Side-chain swaps in a minibinder against cytochrome c

The starting design was a 93-residue minibinder, modelled with two of its helices and the neighbouring loops against a largely helical face of cytochrome c from Alphaproteobacteria. Nothing here was measured in the laboratory: structures and binding effects alike were computed.

Target sequence: MKSNKIIFSAIICVTLFLSSVNTKSIAAGKTVIQKERNTYMKKLSSAMRQINRAESTINMKAPTIIIIESTKKLKTLWPPQSGGDNTRAKKEIWENINDFDKKMLSMEAAASTLLKSISEADIILAKKAFRGVGKTCSSCHKLYRGPKVD

Starting binder sequence: TLREKILDEDFDGEDLKDAFEEYKEEYGKELFQEPLQILEFIDMEGLREFLKDDDPTAEETAEYILKQVGMDDEDDEAYKAFKKAFKEKYDEP

Backbone model:
Amino acid sequence: MKSNKIIFSAIICVTLFLSSVNTKSIAAGKTVIQKERNTYMKKLSSAMRQINRAESTINMKAPTIIIIESTKKLKTLWPPQSGGDNTRAKKEIWENINDFDKKMLSMEAAASTLLKSISEADIILAKKAFRGVGKTCSSCHKLYRGPKVD
Amino acid sequence: TLREKILDEDFDGEDLKDAFEEYKEEYGKELFQEPLQILEFIDMEGLREFLKDDDPTAEETAEYILKQVGMDDEDDEAYKAFKKAFKEKYDEP
Repeated sequence: MKSNKIIFSAIICVTLFLSSVNTKSIAAGKTVIQKERNTYMKKLSSAMRQINRAESTINMKAPTIIIIESTKKLKTLWPPQSGGDNTRAKKEIWENINDFDKKMLSMEAAASTLLKSISEADIILAKKAFRGVGKTCSSCHKLYRGPKVD
Repeated sequence: TLREKILDEDFDGEDLKDAFEEYKEEYGKELFQEPLQILEFIDMEGLREFLKDDDPTAEETAEYILKQVGMDDEDDEAYKAFKKAFKEKYDEP
């Protein structure tokens, strides 16, 4: 009687432990591609803040190039099944992938327009183009960015 | 208070934008019109330094933020709406 009870309890504990560990690991862990998306989102946000602080078109140039290059890379980071509960990416991205791609292209185009204004040394036009880049960020996030995750 | 939240280093520009989300119905279109699209991307560290060094009023703080988003026209409706919304949030206990 004691042996059967001990064996039964050990099997249950092992099963629950393995299930708990696997579930927690899967739910808590970010995939490599999800980490890469976060890296480029942080690079984009930092570049936007640098442009916002810039006192001249000269100082806007490097962060604008970062936005353009980061957007090109970021566009490649949304394969099927790369969402989940541990990411801010909403399922609507993959349900509306053509619209999502169009919004990513709009951000790149807005940043290219900003870069052109910077190259012409036109600070008024550059400030307007910079707000245009911000509009593309907001437009995409309104539809496709969920709540903050830990 | 909003001042205490802003001084928390984990409080970012998205959190600031969300703090004004409740005005979306009345001020949202004007608050988030073209010049305010970049509110999320203001320099939060600069804002915290301003609060610590200058101990500004709610209105002076709002004007600092508006300058960072490229707004300086006191007669603009989005300018006025932001100042009103900010003061109301800032003065909450």

The binder's D12 and D15 formed salt bridges with target K148, its E14 with target R88 and R145, and its E40 with target R145. Binder F41 lay against target S45, M48 and C137, and binder D43 against target R53. From the binder's third helix, E34 met target R131, I38 rested on target F130 and R131, and Q37 reached target K135 and S138. Each variant was made from the best design so far, called the parent, and compared with it. All swaps were in the binder.

With K17H + F41Q, the binder was predicted to rank far below the parent. K17 had only grazed target S138, whereas F41 had nestled against target S45, M48 and C137, and the variant could not be placed reliably. Trading an aromatic ring for a polar amide seemed the likelier cause, though the two swaps were not separated.

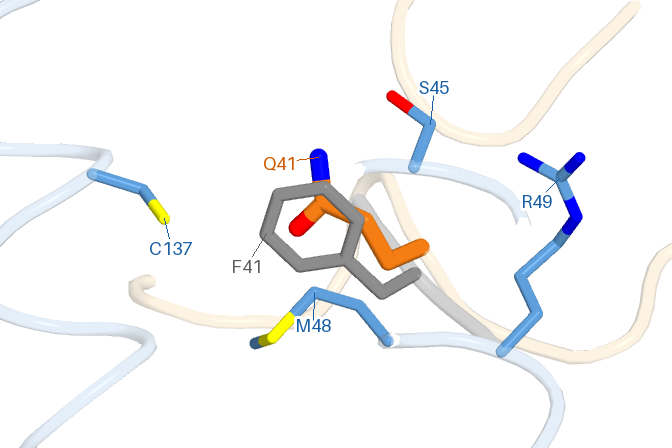
F41Q overlaid on the parent's pose near target S45, M48, R49 and C137, with the old side chain gray, the new one orange and target residues blue. Here and below, any dashes link polar atoms that lie close in one sampled model; the text goes by what most predictions agree on, which may be fewer bonds.

When the binder took on D15K, its modelled engagement with the target was impaired. D15, in the second helix, had paired with target K148, and no dependable pose emerged for the variant. Lysine probably turned an attraction into a repulsion.

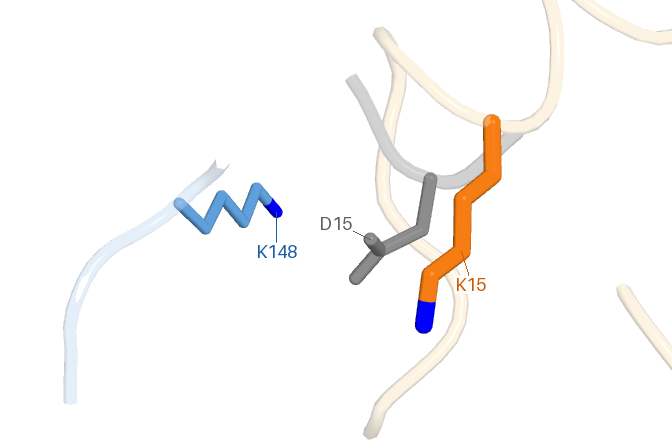
D15K beside target K148.

Swapping in Q37D + G46V gave a stronger predicted binder, which became the parent. Q37 had leaned on target K135 and hydrogen-bonded to target S138, while D37 sat against target G134 and K135. Position 46, in the binder's fourth helix, made no lasting contact before or after. An acid may have suited this basic neighbourhood, but neither swap could be credited alone.

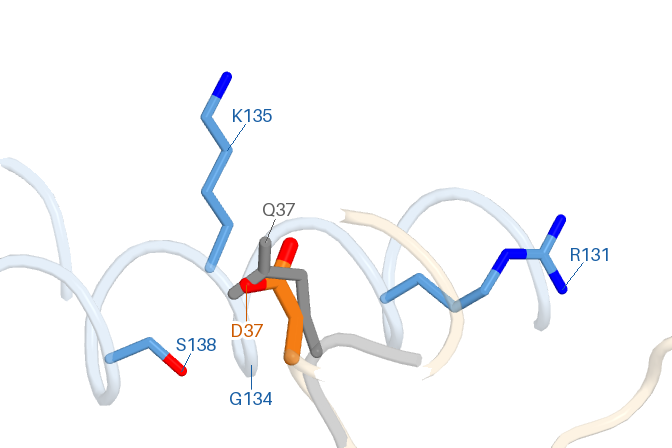
Q37D among target R131, G134, K135 and S138.

E40R made a much worse binder in the prediction. The loop glutamate had formed a salt bridge with target R145, and the variant had no trustworthy placement, plausibly because one arginine now faced another.

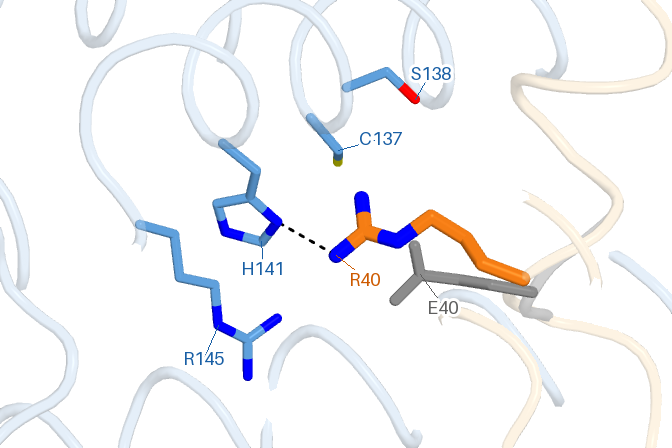
E40R with target C137, S138, H141 and R145.

When V69P was applied, computed binding went up, and the swap was kept. The loop valine had only brushed target N52 and R131. Proline settled against target F130 and R131, with a backbone hydrogen bond to the latter. Binder V46 also reached target R53 and binder Q68 met target N52, although binder E14 and I38 lost some packing and binder K17 came near the like charge of target R145. Proline restricts the backbone, so it may have held the loop in a shape that fitted this surface.

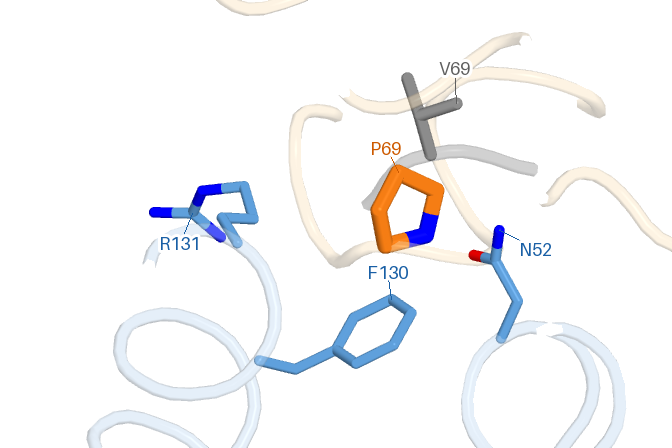
V69P next to target N52, F130 and R131.

With I38Y, the binder was expected to rank below the parent. Isoleucine had rested on target R131, whereas tyrosine lay against target F130 and hydrogen-bonded to target N52. These reasonable-looking contacts did not explain the decline.

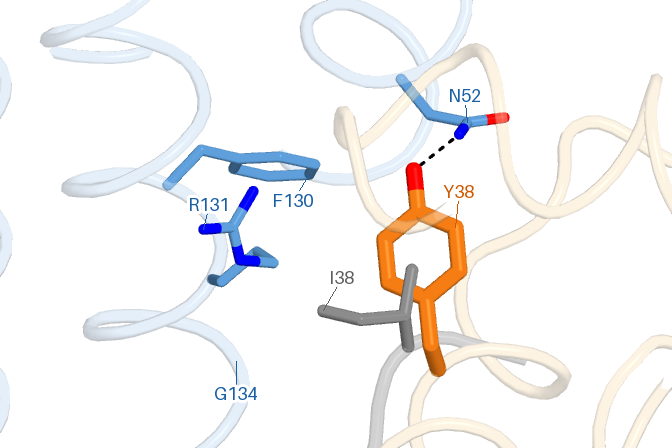
I38Y amid target N52, F130, R131 and G134.

Once the binder took on E40K + F41G, its predicted engagement was severely impaired, and its position became uncertain. E40 had paired with target R145, while F41 had covered target S45, M48 and C137 and made a backbone hydrogen bond to target N52. Reversing the charge, removing the ring or both could have been responsible.

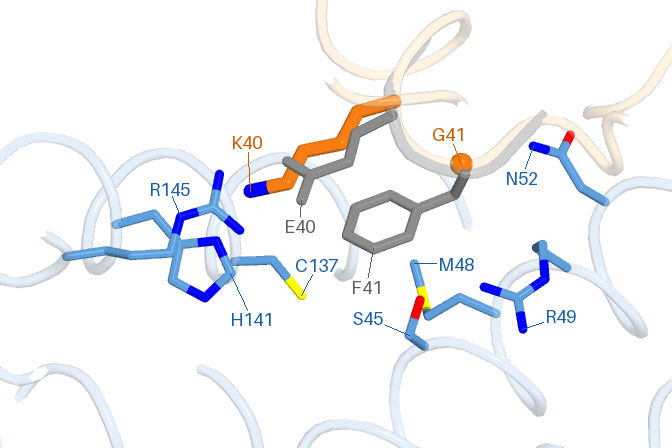
E40K + F41G overlaid on the parent's pose, with target residues including M48, N52, C137 and R145.

Swapping in F41L left a far weaker binder in the model, with no reliable pose. This time the phenylalanine facing target M48 and C137 was changed alone. Since leucine is also hydrophobic, the result suggested that the patch needed the size or flat shape of the ring.

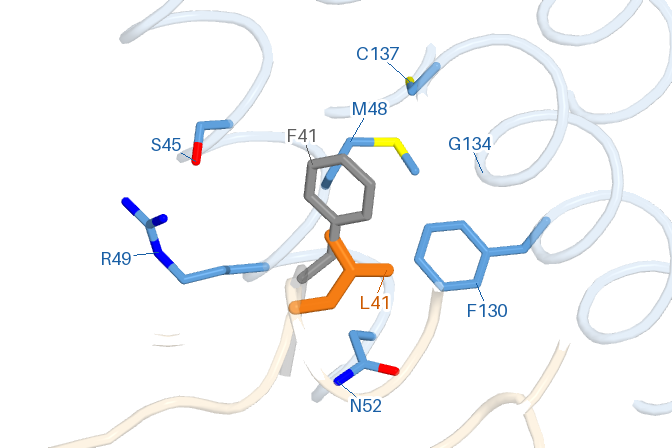
F41L with nearby target residues, including M48, F130, G134 and C137.

I42T yielded a better predicted binder and was carried forward. Both side chains merely skimmed target R49 and N52. Elsewhere, binder F41 gained contact with target G134 and binder P69 with target N52, while binder D37 and I38 lost packing. The smaller, more polar residue may have let the loop settle differently, but its own contacts offered no explanation.

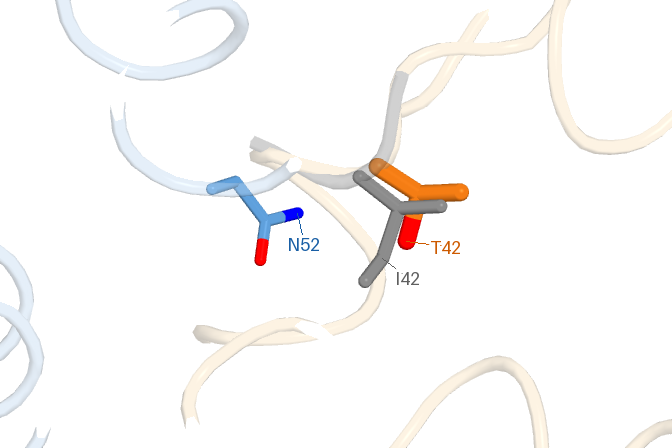
I42T beside target N52.

When D15L was applied, predicted binding fell sharply. The salt bridge to target K148 vanished, and leucine found no lasting partner. Binder E14 picked up a bridge to that lysine, but binder F41, Q68 and P69 each lost a contact. Together with D15K, this implied that the acid itself mattered, since even a neutral replacement was costly.

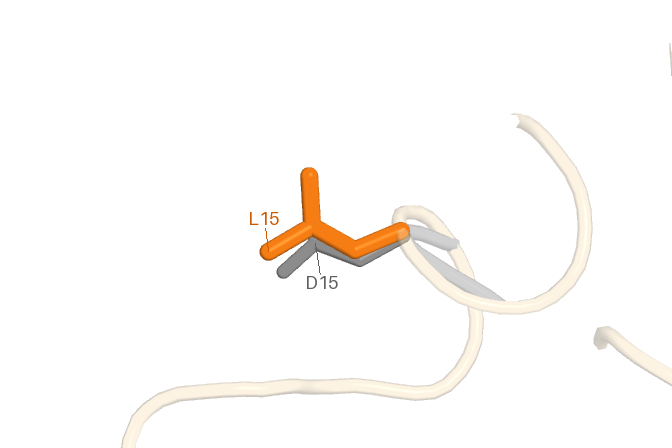
D15L with the parent overlaid on the variant's pose and no target residue near enough to draw.

With P69E, the binder was predicted to fall far below the parent. Proline had fitted against target N52, F130 and R131, and the variant could not be positioned with confidence. Although glutamate might have paired with that arginine, shape appeared to matter more than charge here.

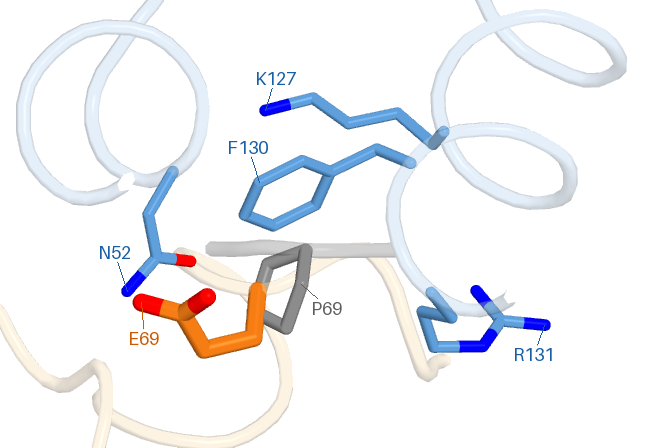
P69E overlaid on the parent's pose near target N52, K127, F130 and R131.

When the binder took on T42V + P69V, its computed engagement was greatly impaired. V42 stayed at the fringe of target R49 and N52, while V69 kept the backbone hydrogen bond to target R131 but lost proline's packing. Binder F41 and Q68 also lost contacts, though binder D37 regained some. The result agreed with the earlier gain from V69P, but T42V could have contributed.

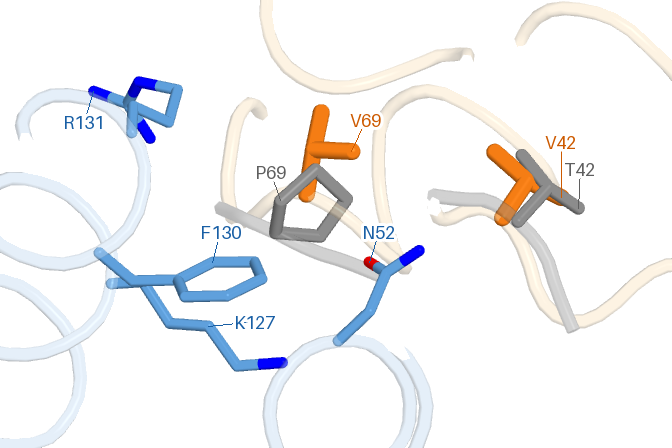
T42V + P69V with target N52, K127, F130 and R131.

Swapping in E40F left a weaker predicted binder. The salt bridge to target R145 gave way to a glancing contact, and binder F41 drew away from target G134. An aromatic ring can stack on arginine, but here it seemed a poor substitute for an opposite charge.

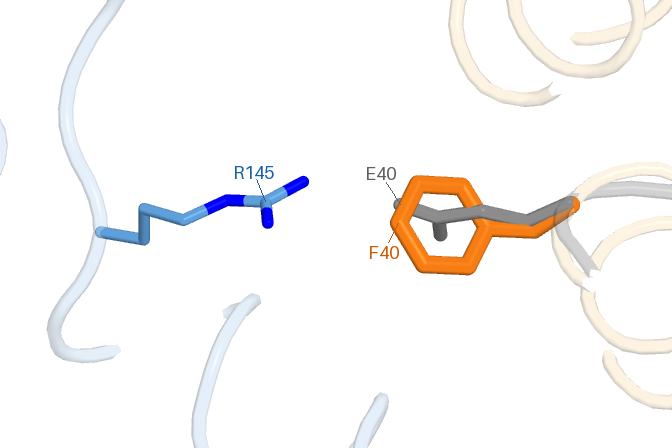
E40F beside target R145.

I38Q + E40D produced a much worse binder in the model, without a dependable pose. I38 had only lightly touched target R131 in this parent, and E40 had bridged to target R145. Aspartate kept the charge but may have lacked the reach, or glutamine may have disturbed a hydrophobic position. The two effects could not be told apart.

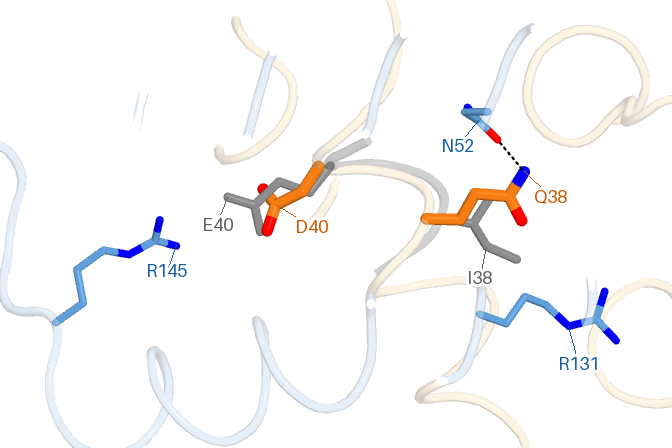
I38Q + E40D with target N52, R131 and R145.

When D43Y was applied, expected binding dropped steeply. The loop aspartate had both lain against target R53 and formed a salt bridge with it, and the variant found no convincing placement. Lost charge or added bulk could have accounted for this.

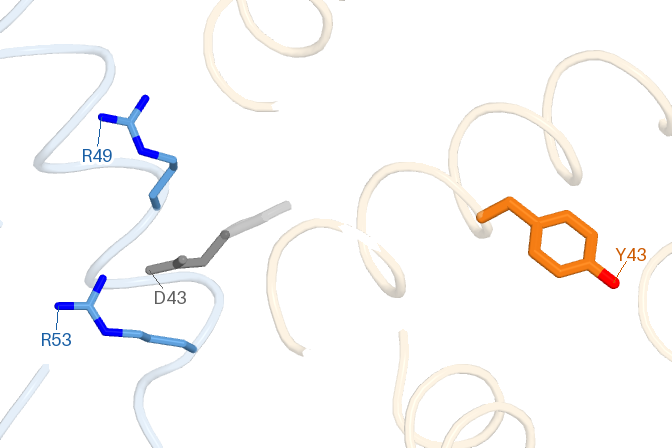
D43Y overlaid on the parent's pose near target R49 and R53.

With D43S, the binder ranked far below the parent in the prediction. Serine still touched target R53 but made no salt bridge, and binder P69 and G70 lost contacts with target N52 and R131, respectively. Because a small residue and a large one had both fared badly, the missing charge was the likeliest common cause.

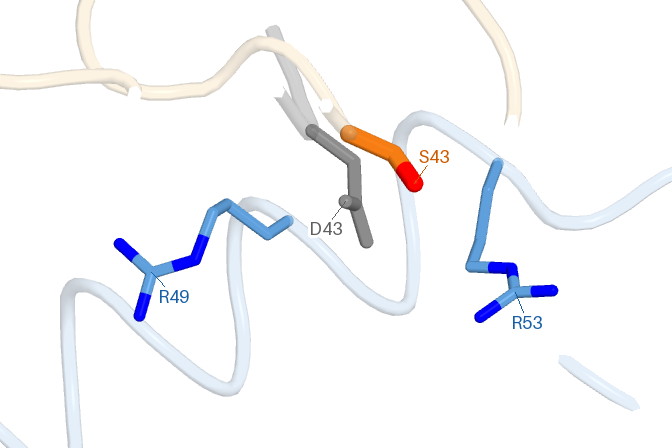
D43S beside target R49 and R53.

Once the binder took on P69G, its modelled engagement was badly impaired. Glycine hardly reached target N52, F130 and R131, and its backbone no longer hydrogen-bonded to that arginine. Binder F41 and Q68 also lost contacts with target N52. Glycine probably removed both the packing surface and the stiffness that proline had supplied.

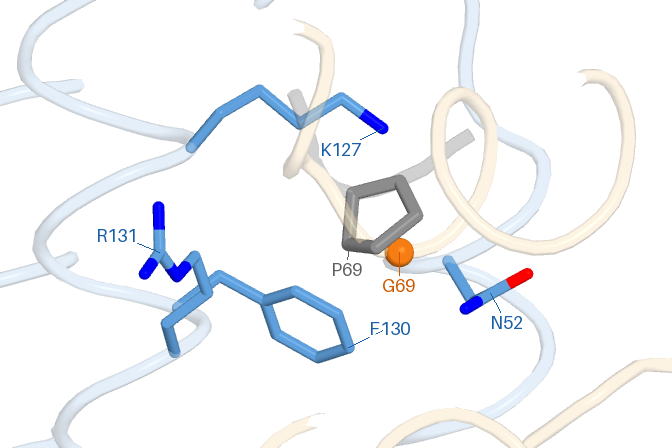
P69G among target N52, K127, F130 and R131.

Swapping in E49K gave a stronger predicted binder, and the swap was retained. Neither residue at this fourth-helix position touched the target consistently. Binder D37 regained packing with target K135 and S138, and binder I38 with target F130, while binder E34 lost a salt bridge to target R131 and binder F41 lost contact with target G134. The benefit may have been indirect, and the contacts left its cause unclear.

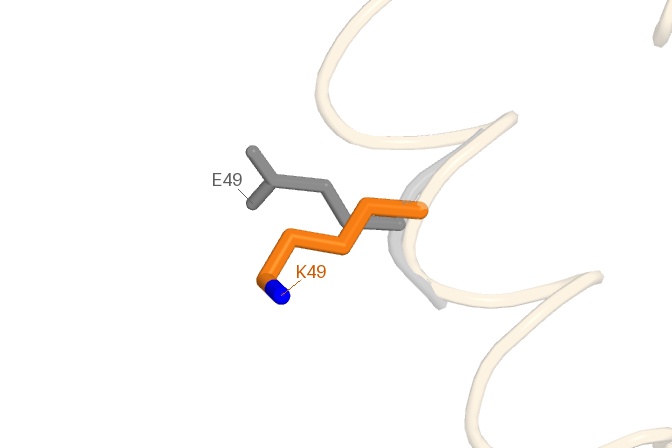
E49K, with no target residue close enough to draw.

The best design overall carried Q37D + I42T + G46V + E49K + V69P. It was predicted to be a far better binder than the starting design, and its interface was modelled with confidence.

Final binder sequence: TLREKILDEDFDGEDLKDAFEEYKEEYGKELFQEPLDILEFTDMEVLRKFLKDDDPTAEETAEYILKQPGMDDEDDEAYKAFKKAFKEKYDEP

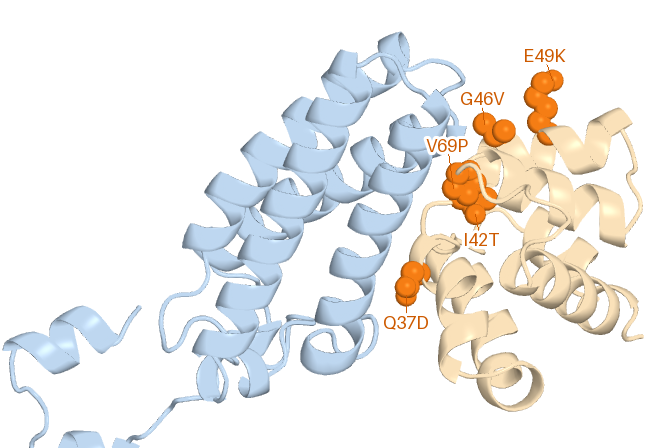
The whole final complex, with the target pale blue, the binder pale orange and the side chains that differ from the start as orange spheres.

The predictions favored a binder that met this basic surface with well-placed acids: D15 for target K148, E40 for target R145 and D43 for target R53. Binder D12 and E14 added salt bridges but were never varied. Close packing called for phenylalanine at binder position 41, against target M48 and C137, and proline at binder position 69, against target N52, F130 and R131. Within the binder, isoleucine was preferred to tyrosine at 38, D37 and V46 were favored as a pair, and T42 and K49 helped with little or no direct contact. The changes to avoid, by these predictions, were neutralizing or reversing the acids at 15, 40 and 43, giving up the ring at 41 even for leucine, and replacing the proline at 69.